# Fitting a nanobody to a CPCC domain

The surface we are looking at belongs to a cysteine-rich CPCC domain-containing protein from Methylorubrum. Short strands there present aromatic, aliphatic and acidic side chains. Around them lie a small piece of helix and loops that carry glycines, prolines and charges of both signs.

Here is the target: MDTDSSRADHSCPCCRCLTLDERGRFEIGPVCFWEDDGQDDRDADIVRGGPNRGLSLTEARRNYATCGAADPIDLPHVRPPTASER

And here is the starting nanobody: QVQLVESGGGLVQAGGSLRLSCAASGSIFGPVKYGWYRQAPGKQREVVATSMYNGLTFYADSVKGRFTISRDNDKNTVDLQMNNLKPEDTADYYCRAVLLDPDGDIYMYWGQGTQVTVSS

In silico complex, binder last:
């Protein structure tokens, strides 16, 4: 589960930006800071209690739309997507 | 430019304890988020514990009350105290560090892993 691909051609399930090299590898996208544990639409309402702590993907998506980060604690660290990431 | 080296793994009887340590070296600056992950043979890697840059900690449900993550920012170390070990805790354990560049880039580093085997 160790990838160093320079090609970010997978969408983050939270922000939908092309910031991931693979799905489900615990990559953190710089746009929203969601850590990709493999959740997607099918289990978006579940709080897994993993790397995203008490957040469901549904809540993270709402946070991103509202304030710009999956978890507001990460607002100081996120950045806008680049053109290629949209 | 950051190297992570885990130590402290080994063979232990069920009910026993181990302390894993991770030493980070190299160009470490800014807030660092540390985590311990584990991977049993044939299974997906999973998070065990996280130490956030703001001092908050988080634990997987399977280890709550048994494992404790701690860090020393002066020494750039992160430890995992594992108590009351069970055979299902058998895995390779990996340290991970996430560094934030002031320009907004994220740098993630993984250690090489240390093996923990819990015999019944």
């Amino acid at each position: 589960m160790d990838t160093d691909s320079s090609r970010a051609d997978h969408s983050c399930p939270c922000c939908r930006c092309l910031t991931l090299d693979e799905r489900g590898r615990f990559e953190i996208g710089p746009v929203c800071f969601w850590e990709d544990d493999g959740q997607d639409d099918r289990d978006a309402d579940i709080v897994r209690g993993g790397p995203n702590r008490g957040l469901s993907l549904t809540e993270a998506r709402r946070n991103y739309a509202t304030c710009g980060a999956a978890d507001p604690i990460d607002l100081p660290h996120v950045r806008p997507p680049t053109a290629s990431e949209r | 430019q950051v190297q992570l080296v885990e130590s402290g793994g080994g063979l232990v009887q069920a009910g026993g304890s181990l302390r894993l340590s991770c030493a980070a070296s190299g160009s470490i600056f800014g807030p660092v988020k540390y985590g311990w992950y584990r991977q049993a043979p044939g299974k997906q890697r999973e998070v065990v514990a996280t130490s956030m840059y703001n001092g908050l900690t988080f634990y997987a449900d399977s280890v709550k009350g048994r494992f404790t993550i701690s860090r020393d920012n002066d020494k750039n170390t992160v430890d995992l105290q594992m108590n009351n070990l069970k055979p299902e805790d058998t895995a390779d354990y990996y340290c991970r560090a996430v560094l934030l560049d002031p320009d907004g880039d994220i740098y993630m580093y993984w250690g090489q892993g240390t093996q923990v085997t819990v015999s019944s």

All structures and binding effects were predicted rather than measured, and they could be mistaken. Numbering runs sequentially along each chain, without an antibody scheme. Each candidate was built from the best design so far and compared with it.

## 1. V32A+M52R

Compared with the starting design, the binder carrying V32A+M52R showed a gain in predicted affinity. The start had no reliable placement on the target. Now Ala32, in CDR1, rested against the target's Phe33 and His77. Arg52, in CDR2, formed a salt bridge with target Asp74, despite lying near the like charge of target Arg53. The replacements arrived together, so neither earned sole credit, and both were carried forward.

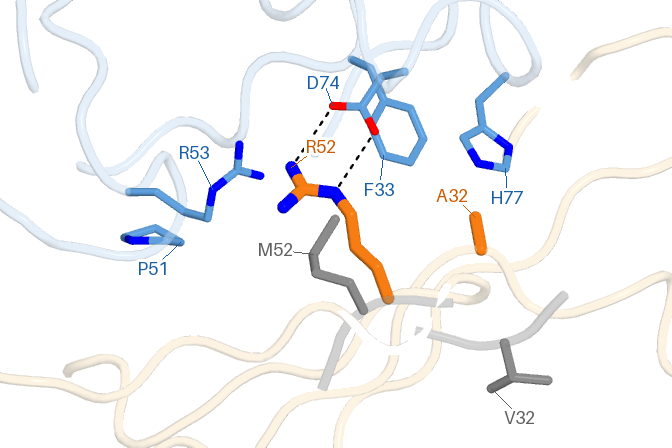
V32A+M52R near target Phe33, Arg53, Asp74 and His77, with old side chains gray, new ones orange and target residues blue. Only one of the repeated predictions is pictured each time, with dashes for its possible hydrogen bonds; a bond that most other predictions lack is treated as absent in the text.

## 2. F58N

Bearing F58N, the binder was predicted to bind far more strongly. In CDR2, Phe58 had lain against the target's Gly49, Gly50, Pro51 and Arg53. Asparagine kept the Arg53 contact and hydrogen-bonded to the Gly50 backbone. Glycine leaves its backbone accessible, which probably suited a small amide. Elsewhere, binder Arg52 reached target Ile73 and binder Ile106 reached target Ile28, while binder Val98 left target Phe33. Asn58 was kept.

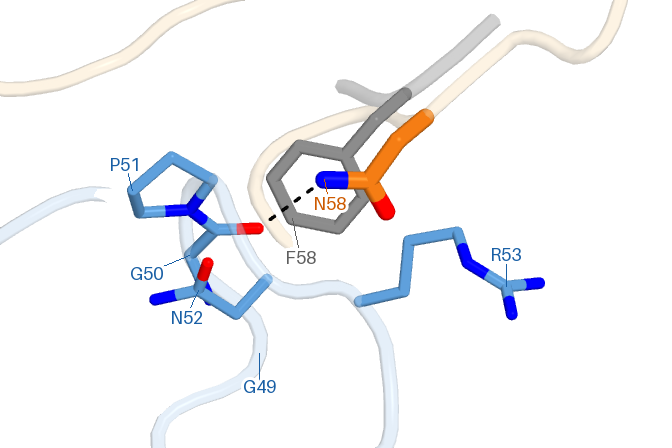
F58N beside the target loop from Gly49 to Arg53.

## 3. I106V

The I106V candidate was, by prediction, much the weaker binder and was dropped. Ile106, in CDR3, had touched the target's Ile28, Pro30 and Phe33. Valine, one carbon smaller, lost Ile28. The binder's Ala32 and Arg52 also lost target His77 and Ile73, respectively, although its Leu100 gained target Phe33. Looser hydrophobic packing may have been the cost.

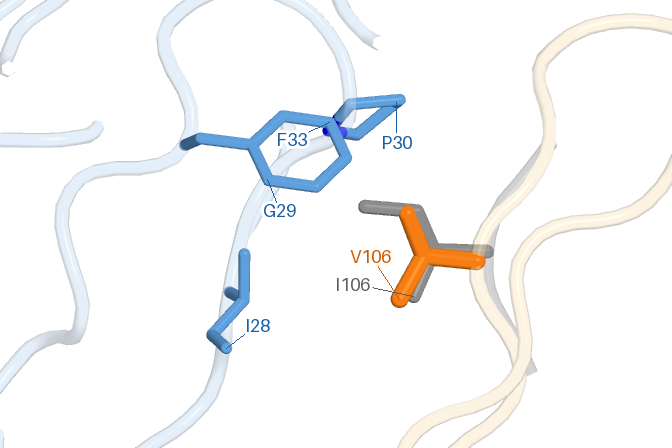
I106V with target Ile28, Pro30 and Phe33.

## 4. N54L

According to the prediction, N54L bound far worse than the best design so far. Asn54, in CDR2, had only grazed target Ile73, and leucine found no lasting contact. The binder shifted, and its Arg52 came away from Ile73. So faint an original contact hardly explains a loss this large. Asn54 stayed.

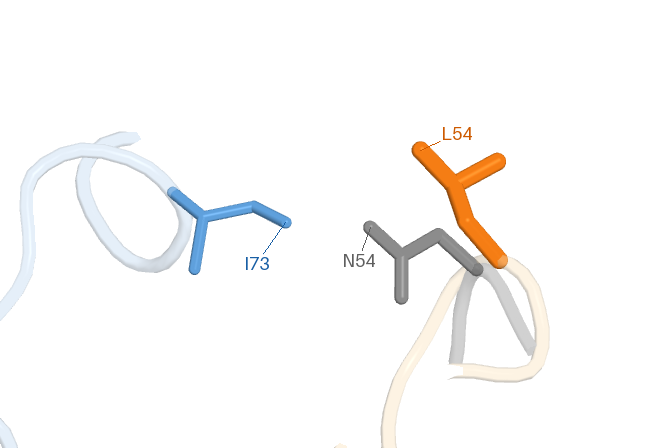
N54L near target Ile73.

## 5. R96I

The R96I candidate engaged the target far less strongly in the model. Arg96, in CDR3, had made a salt bridge with target Glu35 and a hydrogen bond to the backbone of target Phe26. An isoleucine side chain can do neither, which plausibly explains why the binder could no longer be placed with confidence. Arg96 stayed.

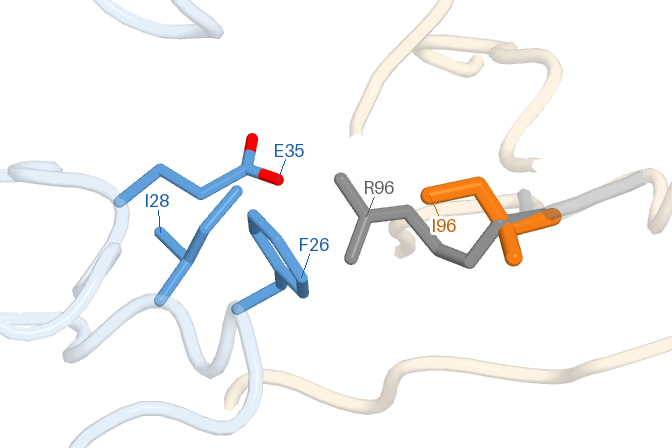
R96I, laid onto the earlier design's pose, with target Phe26, Ile28 and Glu35.

## 6. K33F

Against the best design so far, K33F showed essentially no change in predicted affinity. Lys33, in CDR1, had formed a salt bridge with target Glu35 and a hydrogen bond to the backbone of target Pro51. The new ring instead leaned on the target's own Phe33 and on His77. Binder Leu100 gained target Phe33, while binder Ala32 lost His77. New packing apparently offset the lost polar bonds, but without a gain, Lys33 remained.

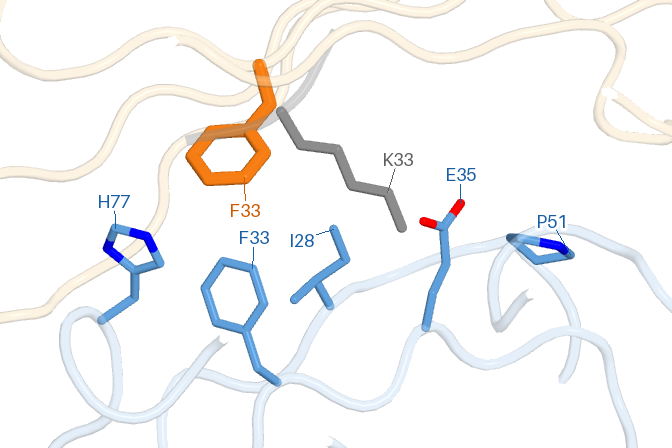
K33F among target Phe33, Glu35, Pro51 and His77.

## 7. I106D

With I106D, the binder was expected to bind far less strongly. Isoleucine's fit against target Ile28, Pro30 and Phe33 gave way to an uncertain binding position. Burying a carboxylate against nonpolar side chains strips away its water and offers no partner in return, a likely reason for the loss. The candidate was set aside.

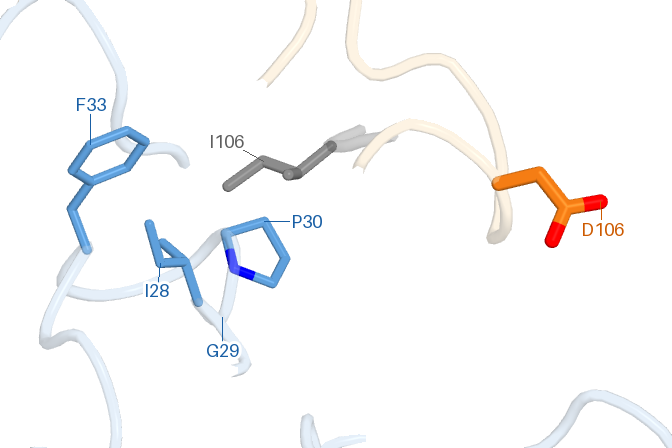
I106D, overlaid on the earlier design's pose, with target Ile28, Pro30 and Phe33.

## 8. R52S+D105N

The R52S+D105N candidate was computed to be the weaker binder by far. Arg52 had paired with target Asp74, and Asp105, in CDR3, with target Arg79. Neutral replacements cannot form those salt bridges, and no dependable complex emerged. Either change could have been responsible, and neither was kept.

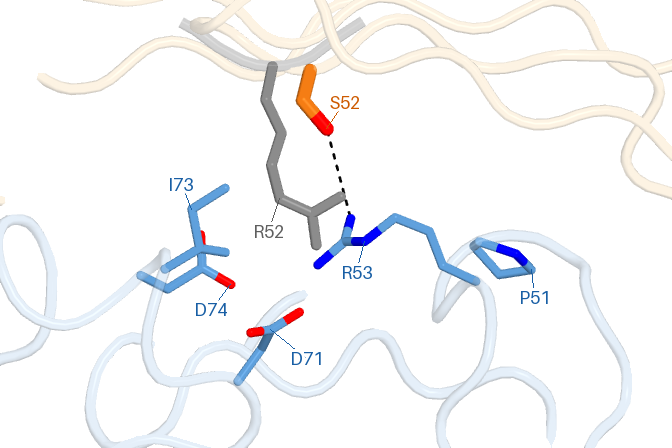
R52S with target Arg53, Ile73 and Asp74.

## 9. R52N

The prediction had R52N binding worse than the best design so far. Asparagine only brushed target Asp74, giving up arginine's salt bridge and its packing on target Ile73. The binder's Tyr53 and Leu100 gained target Phe33, but its Ala32 and Met108 lost target His77 and Ile28, respectively. Arginine's reach and charge seemed to outweigh any repulsion from target Arg53, and it stayed.

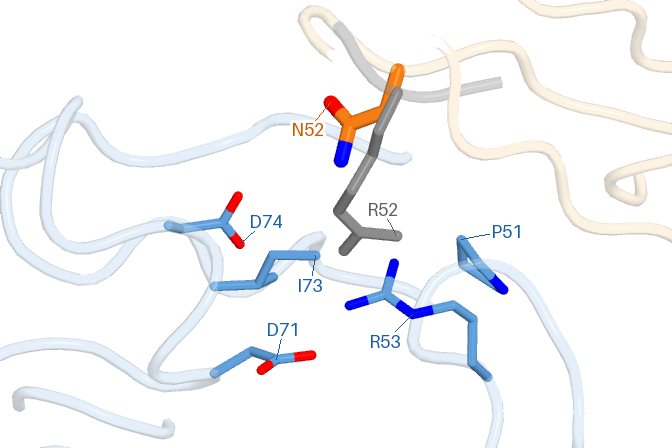
R52N with target Arg53, Ile73 and Asp74.

## 10. L56F

As modelled, the L56F candidate engaged the target much less strongly. Leu56, in CDR2, had rested against target Arg53. With phenylalanine, the binder had no convincing placement. Perhaps the larger, rigid ring did not fit, though the contacts cannot establish that. Leucine was retained.

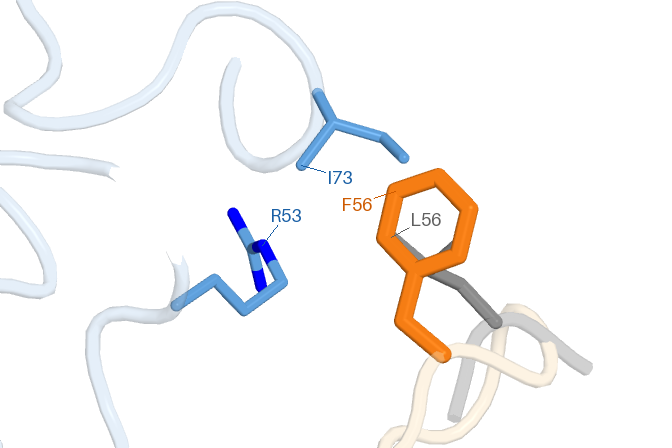
L56F beside target Arg53 and Ile73.

## 11. R52N+M108F

The binder carrying R52N+M108F showed a large loss of predicted affinity and was discarded. Arg52 had bridged to target Asp74, and Met108, in CDR3, had lain along target Glu27 and Ile28. Afterwards the arrangement was uncertain. R52N alone had cost less, suggesting that exchanging flexible methionine for a ring added to the damage.

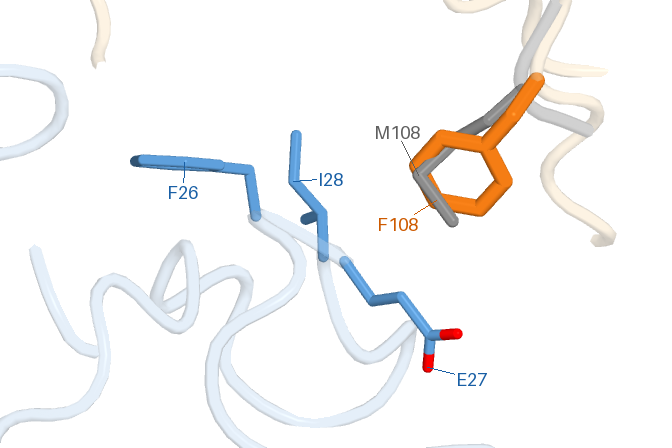
M108F with target Phe26, Glu27 and Ile28.

## 12. R96Y+L100S

Bearing R96Y+L100S, the binder was predicted to bind far less strongly. Tyrosine lacks the charge that Arg96 had offered target Glu35, and serine lacks the nonpolar bulk that Leu100, also in CDR3, had set against target His77. No trustworthy pose remained, and the two effects could not be separated. Neither replacement went forward.

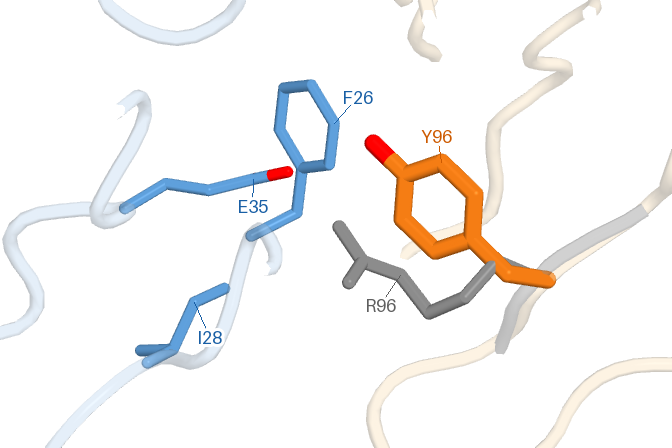
R96Y, laid onto the earlier design's pose, with target Phe26, Ile28 and Glu35.

## 13. N58P

The N58P candidate came out as much the weaker binder in the model, and Asn58 stayed. Asparagine had bonded to the backbone of target Gly50 and touched target Arg53, whereas proline left the binder without a clear position. Proline cannot donate a hydrogen bond and also constrains the backbone, and either property might have mattered.

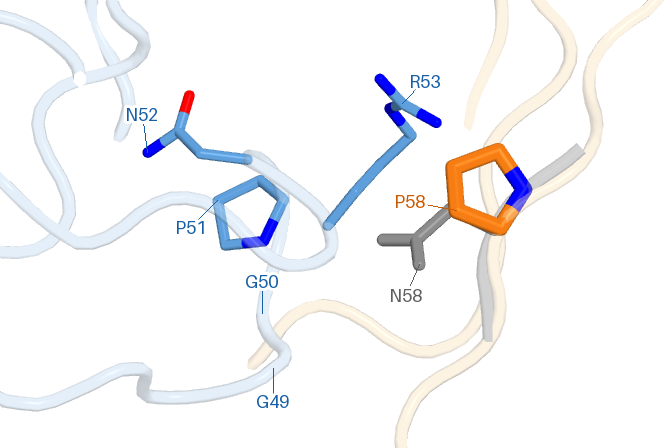
N58P, overlaid on the earlier design's pose, beside target Gly49 to Arg53.

## 14. Y53F

According to the prediction, Y53F bound far worse and was not kept. Tyr53, in CDR2, had hydrogen-bonded to the backbone of target Ile73 and leaned on target His77. Without the hydroxyl, the ring held no stable contact, and binder Arg52 lost Ile73 too. The polar bond appears to have anchored this side chain.

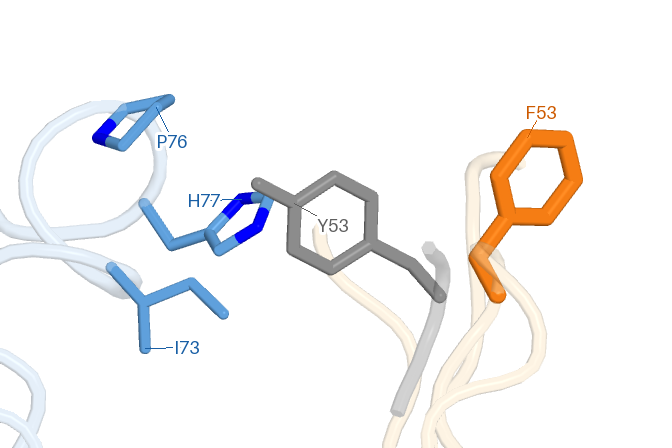
Y53F with target Ile73, Pro76 and His77.

## 15. N58K+G104A

The N58K+G104A candidate was modelled as engaging the target far less strongly. Asn58 had bonded to target Gly50, and the backbone of Gly104, in CDR3, to target Arg79. The new complex was poorly defined. Lysine may have been repelled by target Arg53, or alanine may have strained the loop, but neither was tested alone. Both were dropped.

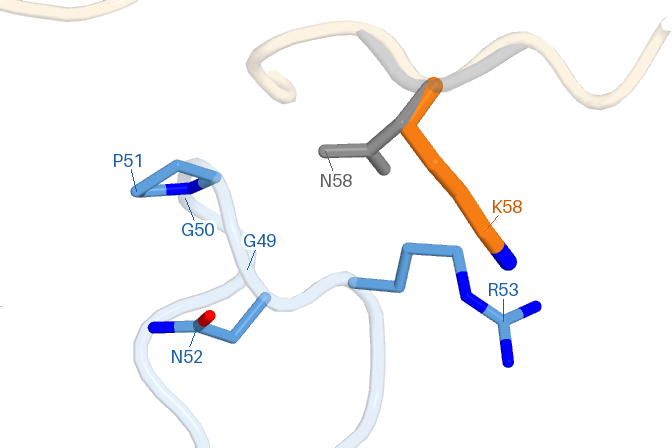
N58K, laid onto the earlier design's pose, beside target Gly49 to Arg53.

## 16. Y53D

Compared with the best design so far, Y53D showed a large gain in predicted affinity. Aspartate gave up tyrosine's bond to target Ile73 and hydrogen-bonded to target His77, which the ring had merely rested against. Binder Val98 also regained target Phe33. Taken with Y53F, this suggests that the position needed a hydrogen-bonding group more than a ring. Asp53 was carried forward.

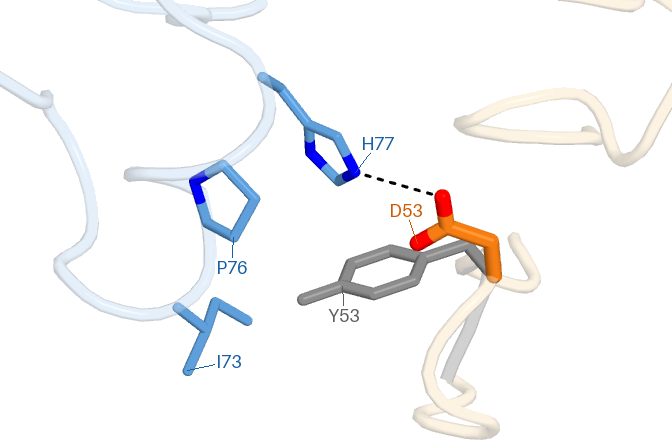
Y53D with target Ile73, Pro76 and His77.

## 17. D53K+R96I

With D53K+R96I, the binder was expected to bind much less strongly. The side chains that had bonded to target His77, Phe26 and Glu35 were gone, and no reliable placement was found. R96I had already been very costly alone, so this says little about lysine at position 53. Neither was kept.

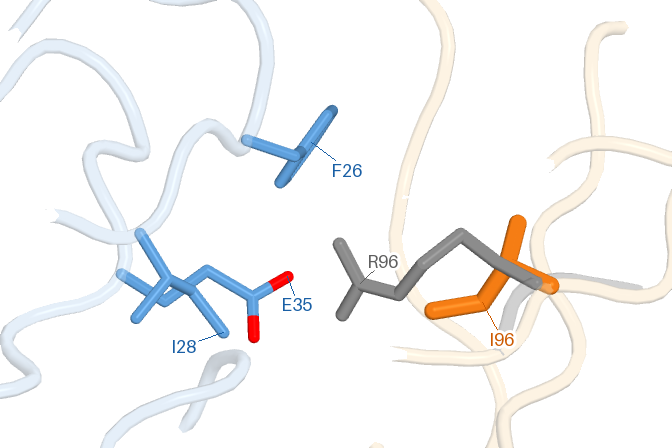
R96I, overlaid on the earlier design's pose, with target Phe26, Ile28 and Glu35.

## 18. I106V

Built this time on the design containing Asp53, the I106V candidate was predicted to be neither clearly stronger nor weaker. Valine held target Ile28 and Pro30 and lost Phe33, whereas in candidate 3 it had lost Ile28. Perhaps Ile28 mattered more, or binder Val98 now covered target Phe33 well enough. Ile106 stayed, but notice how the cost of one replacement depended on the rest of the design.

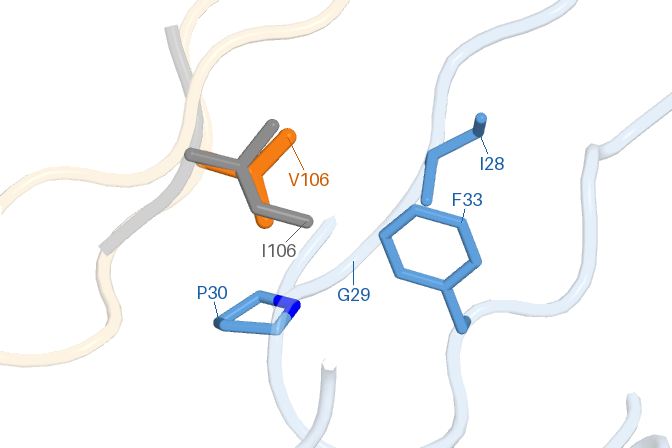
I106V with target Ile28, Pro30 and Phe33.

## The resulting design and what the target wants

The best design overall was candidate 16, carrying V32A+M52R+Y53D+F58N. It was predicted to bind far better than the start, with a confidently modelled interface.

Here is its sequence: QVQLVESGGGLVQAGGSLRLSCAASGSIFGPAKYGWYRQAPGKQREVVATSRDNGLTNYADSVKGRFTISRDNDKNTVDLQMNNLKPEDTADYYCRAVLLDPDGDIYMYWGQGTQVTVSS

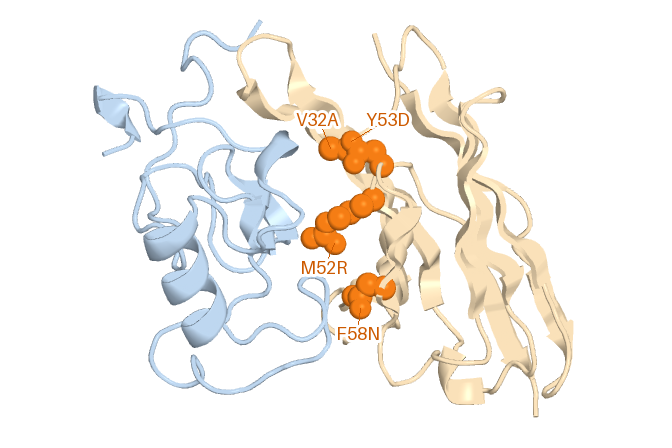
The whole final complex, with the target pale blue, the binder pale orange and side chains that differ from the start as orange spheres.

So what did the predictions favor? First, they favored complementary charges: binder Arg96 at target Glu35, and binder Arg52 at target Asp74. Binder Asp105 met target Arg79 as well, though it was never changed alone. The salt bridge from binder Lys33, by contrast, could be traded for aromatic packing.

Second, they favored small hydrogen-bonding side chains in CDR2, with Asn58 facing the backbone of target Gly50 and Asp53 facing target His77. Each replaced an aromatic residue for a large predicted gain.

Third, they favored well-fitted nonpolar side chains. The binder's Val98, Ile106 and Met108 covered the patch around target Ile28, and its Leu56 lay against target Arg53 and Ile73. The framework made contact too, although it was never varied, with Tyr37 and Arg45 on target Phe26 and Val47 on target Gly50 and Pro51.

On the binder, the predictions argued against removing the arginine at 52 or 96, and against aspartate at 106, proline at 58, leucine at 54 and phenylalanine at 53 or 56. Valine at 106 was tolerated in one setting and very costly in another, so isoleucine was the safer choice.